# Fitting a helical minibinder to a Paenibacillus RTX toxin

This site on the RTX toxin from Paenibacillus posed a problem of mixed chemistry. Aromatic and aliphatic side chains lay among carboxylates and loop backbone, so a binder had to cover greasy surface without stranding the polar groups beside it.

The target sequence, possibly a single domain of the toxin: MFFSQYVDGGDGRIVLQLFYNRECDFSHKIEGYELEVHQFMKNKNRMNVSSIALYPVNPVIPYLIINSIFYDFMDVTNVAYFNQEGHFYNPSEFNTVAYVLKYHETVVDVIGEPHSQNQLFPQGGTFVRRQGISCGSPVFNQQDEWIAYPKGTYQYVGRHTP

The starting minibinder, 63 residues long: MSLEELKEKLKGFDKTEEQKALYAKMVKDREENNKGKSPKRRRKALKNAVRVAIQQLEYERSQ

Predicted structure:
């Protein structure tokens, strides 16, 4: 399993999309996967890592994790479903610097820089994993592995073209 | 479909104890995550959890 899309539709309207590839996965179910959200806590001047366990469902379609802000906006987009909610955006308290996908204790994939203090993609946008990327990587290669689209680009959500 | 119609549809699937526990957890998490939100928002969140559970069960039935 790996990140296939990241959306910031503006003002923290966040979607994380994951895709399941059997050739790179440890199981046929997404059992044992956790999402870490790496945060720089502005008021405490220190790093924080929050974690959510993914539901162990069969990944028949891309797995979508949204925040409350996107959920309030969802009806004016083409996005019709989500699997899970996360807490990704509160600029008065923290910068979100990275998303880290783990299988148990093993880093499988990453978006951003876990040790940064700076908000990931501060201007927003939609970032789609390039065709030909079939597995995750513990190193974030934005230029090599991702295509950037303008803010408000939602037409790729829920889709994956290998 | 209404939440009640979706819940009735979900009852029509045979489920393992593991599946029952998973879908109950998904519903519970929606309730907790949306506590303090409007009644409309809370109801929509519950519908989403039930809809996802049905989608999973339909996939498994087709396998």
């Amino acid at each position: 399993m790996f990140f296939s899309q990241y959306v910031d539709g503006g003002d923290g309207r966040i979607v994380l999309q994951l895709f399941y590839n059997r050739e790179c996965d440890f199981s046929h179910k997404i059992e044992g996967y956790e999402l870490e959200v790496h945060q720089f806590m502005k008021n405490k001047n220190r790093m924080n890592v929050s974690s959510i366990a993914l539901y162990p469902v069969n990944p028949v379609i891309p797995y979508l994790i949204i925040n409350s802000i996107f959920y309030d906006f969802m009806d004016v987009t083409n996005v019709a479903y989500f699997n899970q909610e996360g807490h990704f955006y509160n600029p008065s308290e923290f910068n979100t610097v990275a998303y880290v996908l783990k299988y148990h204790e093993t880093v499988v994939d990453v978006i951003g820089e876990p040790h940064s203090q700076n908000q990931l993609f501060p201007q927003g946008g939609t970032f789609v994993r390039r065709q030909g990327i079939s597995c995750g990587s513990p190193v974030f290669n934005q230029q090599d592995e991702w295509i950037a689209y303008p803010k408000g680009t939602y037409q790729y959500v829920g889709r994956h073209t290998p | 479909m209404s939440l009640e119609e979706l819940k009735e549809k979900l009852k029509g699937f045979d489920k393992t104890e593991e599946q029952k526990a998973l879908y109950a957890k998904m519903v519970k998490d929606r309730e907790e995550n949306n506590k303090g939100k409007s009644p409309k928002r809370r109801r929509k969140a519950l519908k989403n959890a039930v809809r996802v559970a049905i989608q999973q069960l339909e996939y498994e039935r087709s396998q």

All structures and binding outcomes here came from computation, not measurement. Each step introduced one or more mutations into the running best, initially the starting design, which met the target through helices 2 and 3.

## Step 1: D29L

D29L, in helix 2, was predicted to be severely damaging. The aspartate had lain against target Y55 and hydrogen-bonded to it, whereas the variant could not be placed reliably. Leucine's side chain cannot form that bond, a likely cause.

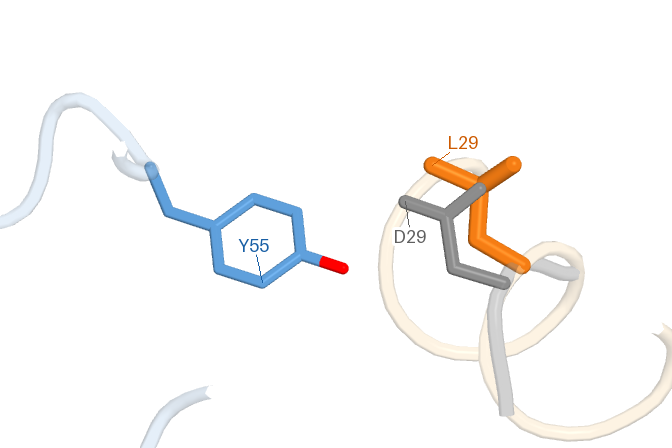
D29L laid onto the earlier pose beside target Y55, with the old side chain gray, the new one orange and the target blue. In every panel, a dashed line is a polar contact in that particular model; some don't hold up in repeat predictions, and the text doesn't count them.

## Step 2: R30V

The predicted effect of R30V, also in helix 2, was strongly negative. Arginine had rested on target F82 and bonded to the backbone of target N83. With valine no dependable complex emerged, presumably because it offered neither the reach nor the hydrogen-bond donors.

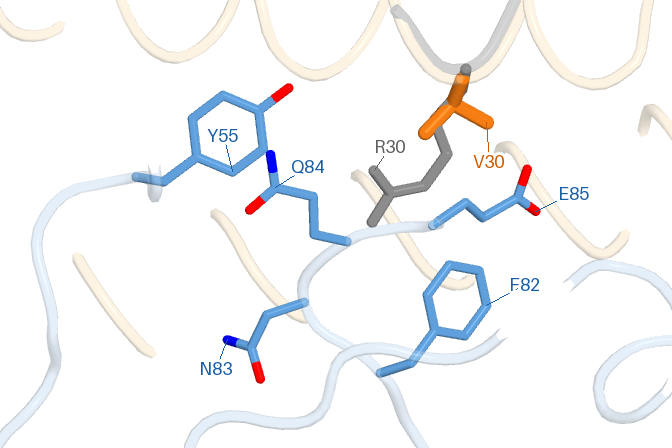
R30V with target Y55, F82, N83, Q84 and E85.

## Step 3: Q56Y

In helix 3, Q56Y was predicted to be tolerated, but brought no gain and was not kept. Tyrosine still touched target N58, while giving up glutamine's bond to that residue's backbone and its contact with target V57. Those interactions seemed dispensable, or the ring compensated for them.

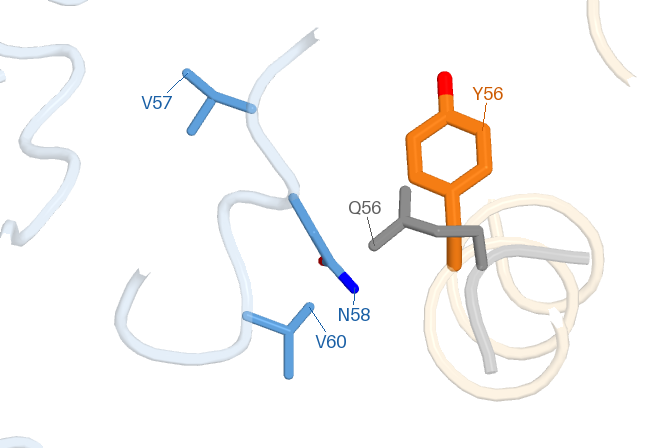
Q56Y beside target V57, N58 and V60.

## Step 4: Y59H

Y59H, late in helix 3, had an essentially neutral predicted effect, leaving the running best unchanged. Histidine covered target N58 and V60 as tyrosine had, suggesting that the larger ring was unnecessary. Binder Q55 parted from target I61 at no evident cost.

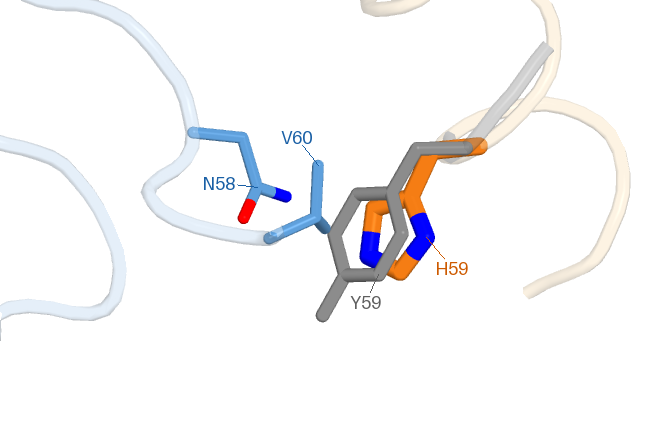
Y59H against target N58 and V60.

## Step 5: M26I, R30A and Q56N

Together, M26I, R30A and Q56N were predicted to be highly damaging. On the target, the methionine had engaged Y55, the arginine F82 and N83, and the glutamine V57 and N58. The variant's placement was uncertain. Step 2 made the missing arginine a suspect, but the mutations could not be separated.

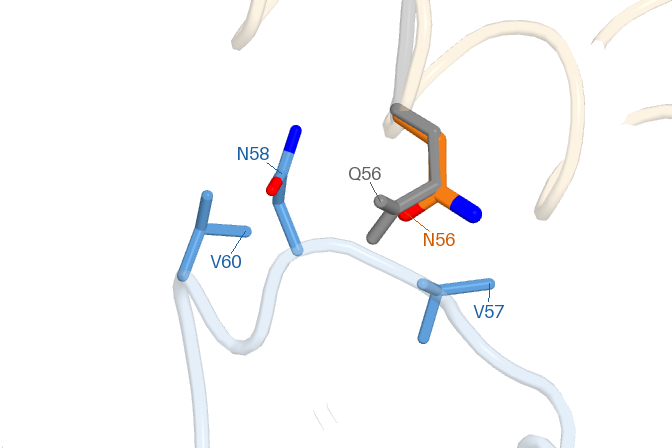
Q56N laid onto the earlier pose, near target V57, N58 and V60.

## Step 6: K25V, R41F and K44Y

Combining K25V in helix 2 with R41F and K44Y in helix 3 gave a large negative predicted effect. Binder K25 had leaned on target Y55, while binder R41 and K44 had contacted target Y71 and formed salt bridges to target D72, E85 and D75. No convincing bound arrangement remained. Lost charge or added aromatic bulk may have been responsible.

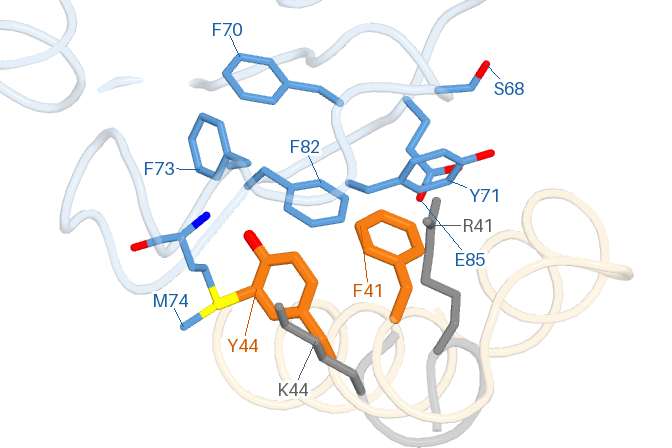
R41F and K44Y among target S68, Y71, M74, F82 and E85.

## Step 7: N33V

N33V, in helix 2, was predicted to be damaging. Asparagine had only grazed target E85, whereas valine pressed against it, and binder Q55 left target I61. Crowding a carboxylate with methyl groups may have displaced water without replacing its hydrogen bonds.

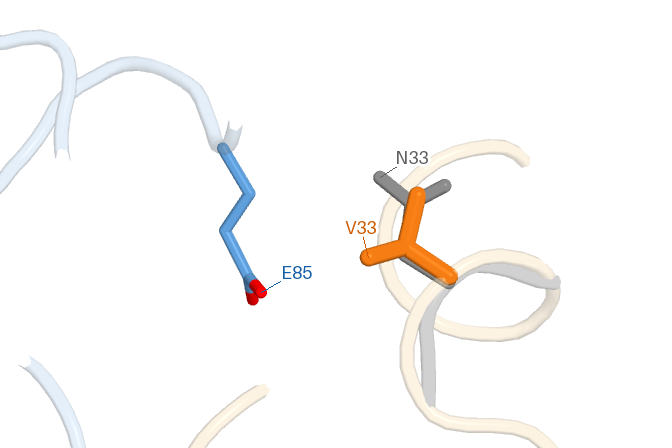
N33V next to target E85.

## Step 8: L22M

For L22M, in helix 2, the predicted effect was negative. Leucine had covered target Y55 and P56, but methionine shifted to target P56 and V57. Leaving the tyrosine was the likelier cost: binder Q55 also lost target I61, but that had been harmless in step 4.

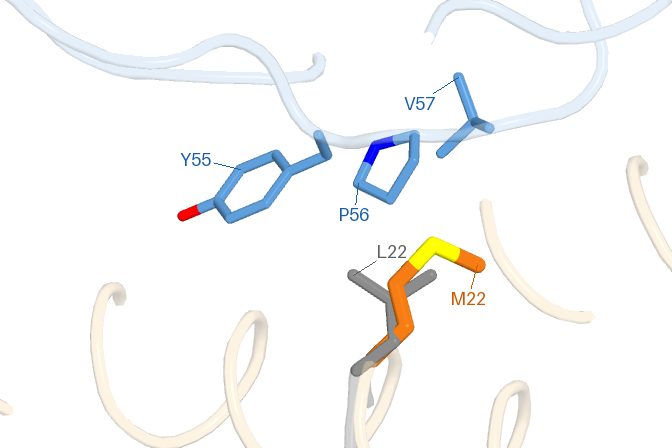
L22M with target Y55, P56 and V57.

## Step 9: D29E

Lengthening the helix 2 acid with D29E was predicted to be damaging. Glutamate preserved the hydrogen bond to target Y55, yet neither it nor binder K25 still nestled against that tyrosine. Alongside step 1, this suggested that the position needed both a polar tip and aspartate's short reach.

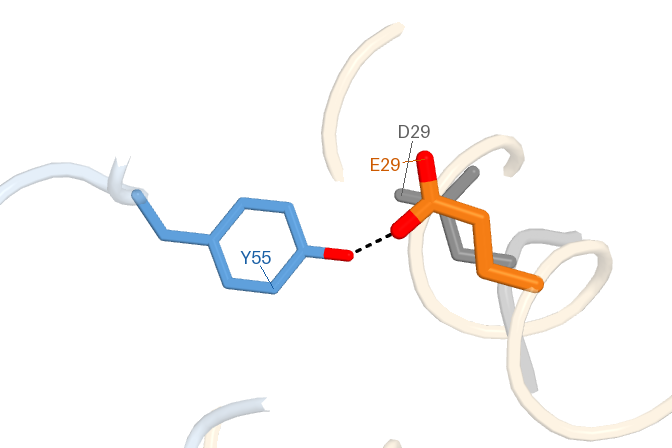
D29E beside target Y55.

## Step 10: R30M, N48G and E60D

The predicted effect of R30M, N48G and E60D together was sharply negative. Binder R30 and N48 had both touched target F82, and binder E60 had bonded to target N58. The variant found no trustworthy position. Methionine lacks arginine's donors, glycine can loosen a helix and aspartate reaches less far than glutamate, so any could have contributed.

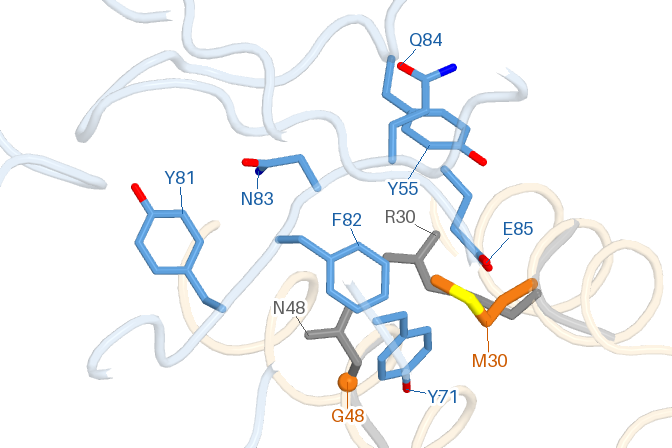
R30M and N48G laid onto the earlier pose, around target Y81, F82, N83 and E85.

## Step 11: N34H, R41T and V52T

N34H in helix 2, with R41T and V52T in helix 3, was predicted to be advantageous, and this variant became the running best. Histidine retained asparagine's hydrogen bond to target E85 and added packing there. Binder V52 had merely brushed target F82 and N83, whereas threonine, similar in shape but bearing a hydroxyl, met target Y81 and bonded to the backbone of target F82. Binder T41 made no lasting contact, surrendering arginine's interactions with target S68, Y71, D72 and E85.

Binder R30 and N33 also engaged target E85, and binder L22 reached target V57, although losses included the bond from binder R30 to target N83. Better pairing of the target's polar groups plausibly outweighed the lost salt bridges, but no single mutation could be credited.

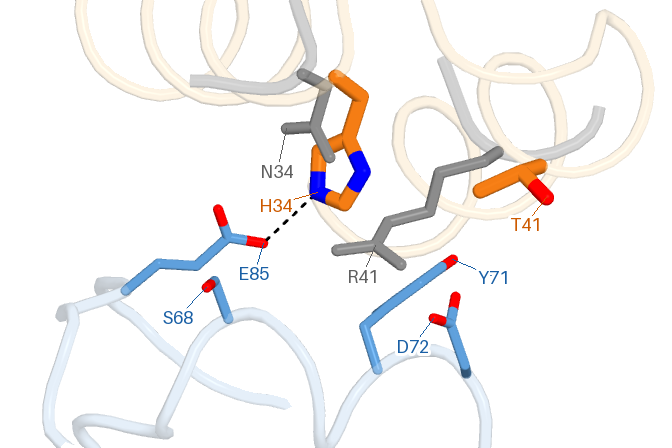
R41T and N34H with target S68, Y71, D72 and E85.

## Step 12: D29L

Repeated on the new running best, D29L was again predicted to be severely damaging. Aspartate had still held target Y55 by packing and a hydrogen bond, and leucine again left the binding mode unresolved. The gains elsewhere apparently could not replace this interaction.

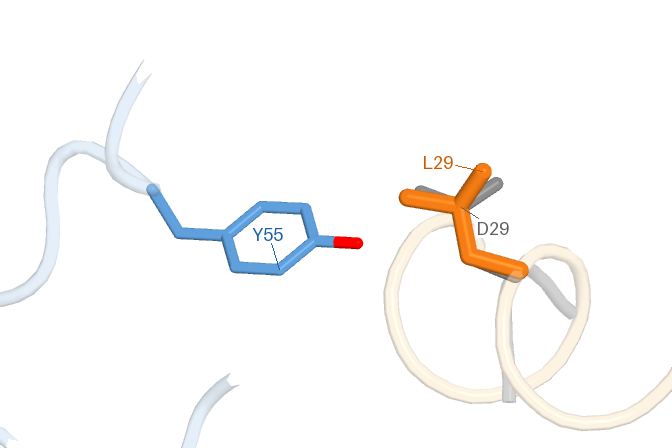
D29L laid onto the earlier design's pose at target Y55.

## Step 13: Y23Q, K44R and Q55G

Y23Q, K44R and Q55G jointly had a strongly negative predicted effect. Binder position 23 had no persistent target contact either way. The new arginine stayed on target Y71 and added a salt bridge to target D72, while glycine nearly abandoned glutamine's contact with target Y81. Despite new contacts elsewhere, packing on target Y55 and I61 thinned. Glycine, or removal of the tyrosine, may have unsettled the binder's own helices.

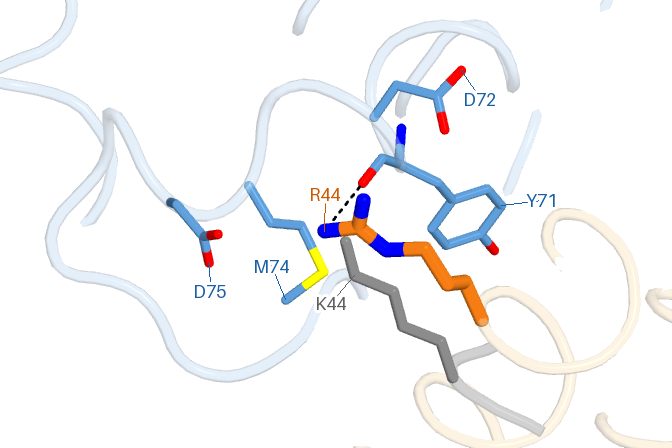
K44R near target Y71, D72, M74 and D75.

## Step 14: R30N

R30N was predicted to be very damaging. In the running best, this arginine bonded to the backbone of target F82, lay against that residue and formed a salt bridge with target E85. Asparagine only skimmed target Y71 and E85, and binder N33 lost its bond to the latter. Polarity without length or charge seemed insufficient.

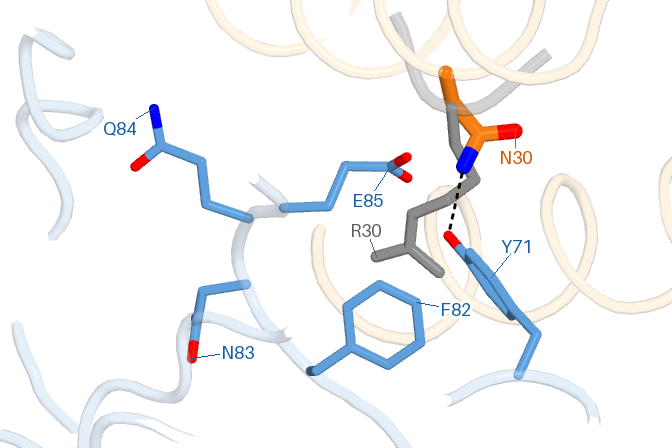
R30N with target Y71, F82, N83, Q84 and E85.

## Step 15: Y59E

The predicted effect of Y59E was positive, and the mutation was carried forward. Tyrosine had by now rested only on target I61. Glutamate spanned target V60 and I61, and neighbouring binder E60 regained its hydrogen bond to target N58. The slimmer side chain perhaps let the helix end settle against this loop, and nothing in the contacts showed a role for its charge.

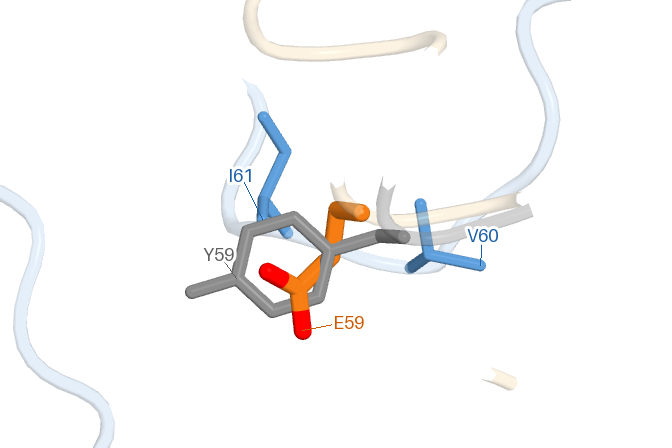
Y59E against target V60 and I61.

## Step 16: K15I, R30A and E59A

As a set, K15I, R30A and E59A were predicted to be damaging. Binder position 15, in a loop, stayed clear of the target. Binder A30 lost arginine's hold on target F82 and E85, and binder A59 kept target V60 but not I61. Either truncation could explain the decline, though the contacts did not reveal why it was milder than with other replacements of this arginine.

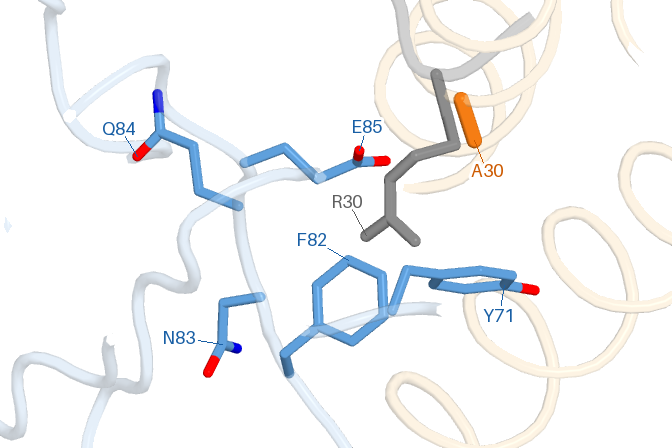
R30A facing target Y71, F82, N83, Q84 and E85.

## Step 17: Q19M, R30E and E59M

With Q19M, R30E and E59M, the predicted effect was heavily negative. Binder Q19 had scarcely reached target N58, while binder R30 had held target F82 and E85, and binder E59 target V60 and I61. The variant gave no credible complex. Repulsion between binder E30 and target E85 was a reasonable explanation, though untested alone.

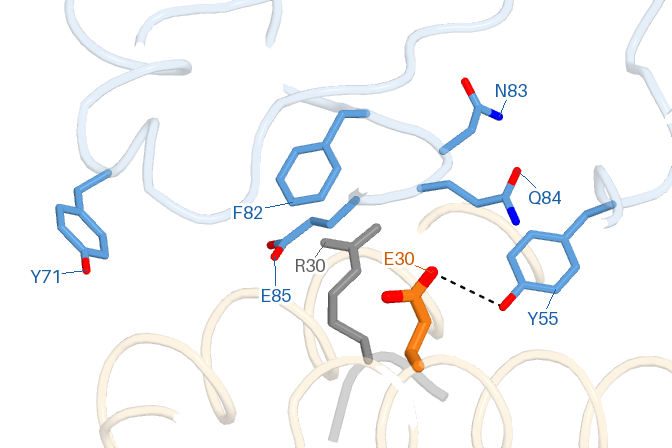
R30E among target Y55, Y71, F82, N83, Q84 and E85.

## The final design: N34H, R41T, V52T and Y59E

The best design overall came from step 15, and its predicted advantage over the start was large.

Its sequence: MSLEELKEKLKGFDKTEEQKALYAKMVKDREENHKGKSPKTRRKALKNAVRTAIQQLEEERSQ

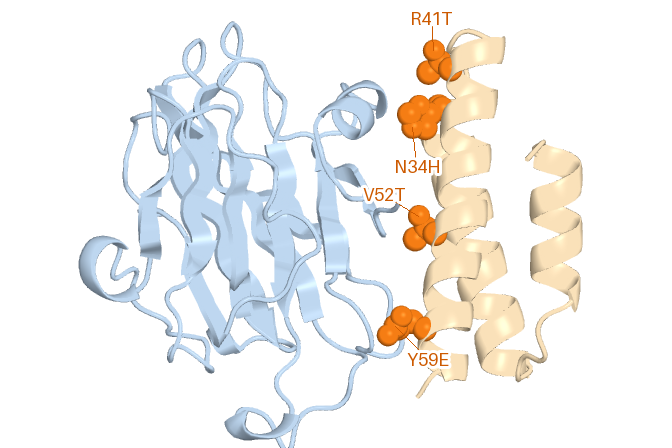
The final complex, with the target pale blue, the binder pale orange and the side chains that differ from the start as orange spheres.

## What this target wanted from a binder

On helix 2, the predictions favored surrounding target Y55 with binder L22, K25, M26 and D29, with leucine preferred to methionine at 22 and a short hydrogen-bonding acid at 29. They also favored a long, cationic donor at binder position 30, where arginine spanned target F82 and E85, supported by binder N33 and H34 as polar partners for that carboxylate.

On helix 3, the favored design set binder A45 against target Y71, and binder N48, T52 and Q55 along target Y81 and F82, although H34, T41 and T52 were only tested together. The helix end, facing target V57 to I61, was more forgiving: binder position 56 accepted tyrosine, and 59 preferred glutamate to tyrosine. The salt bridges of binder R41 were not indispensable.

The predictions argued against replacing binder R30, lengthening binder D29 or making it hydrophobic, and putting valine at binder position 33 beside the target's acid. Less certainly, because other mutations came along, they also disfavored glycine within helix 3 and aromatic rings at binder positions 41 and 44.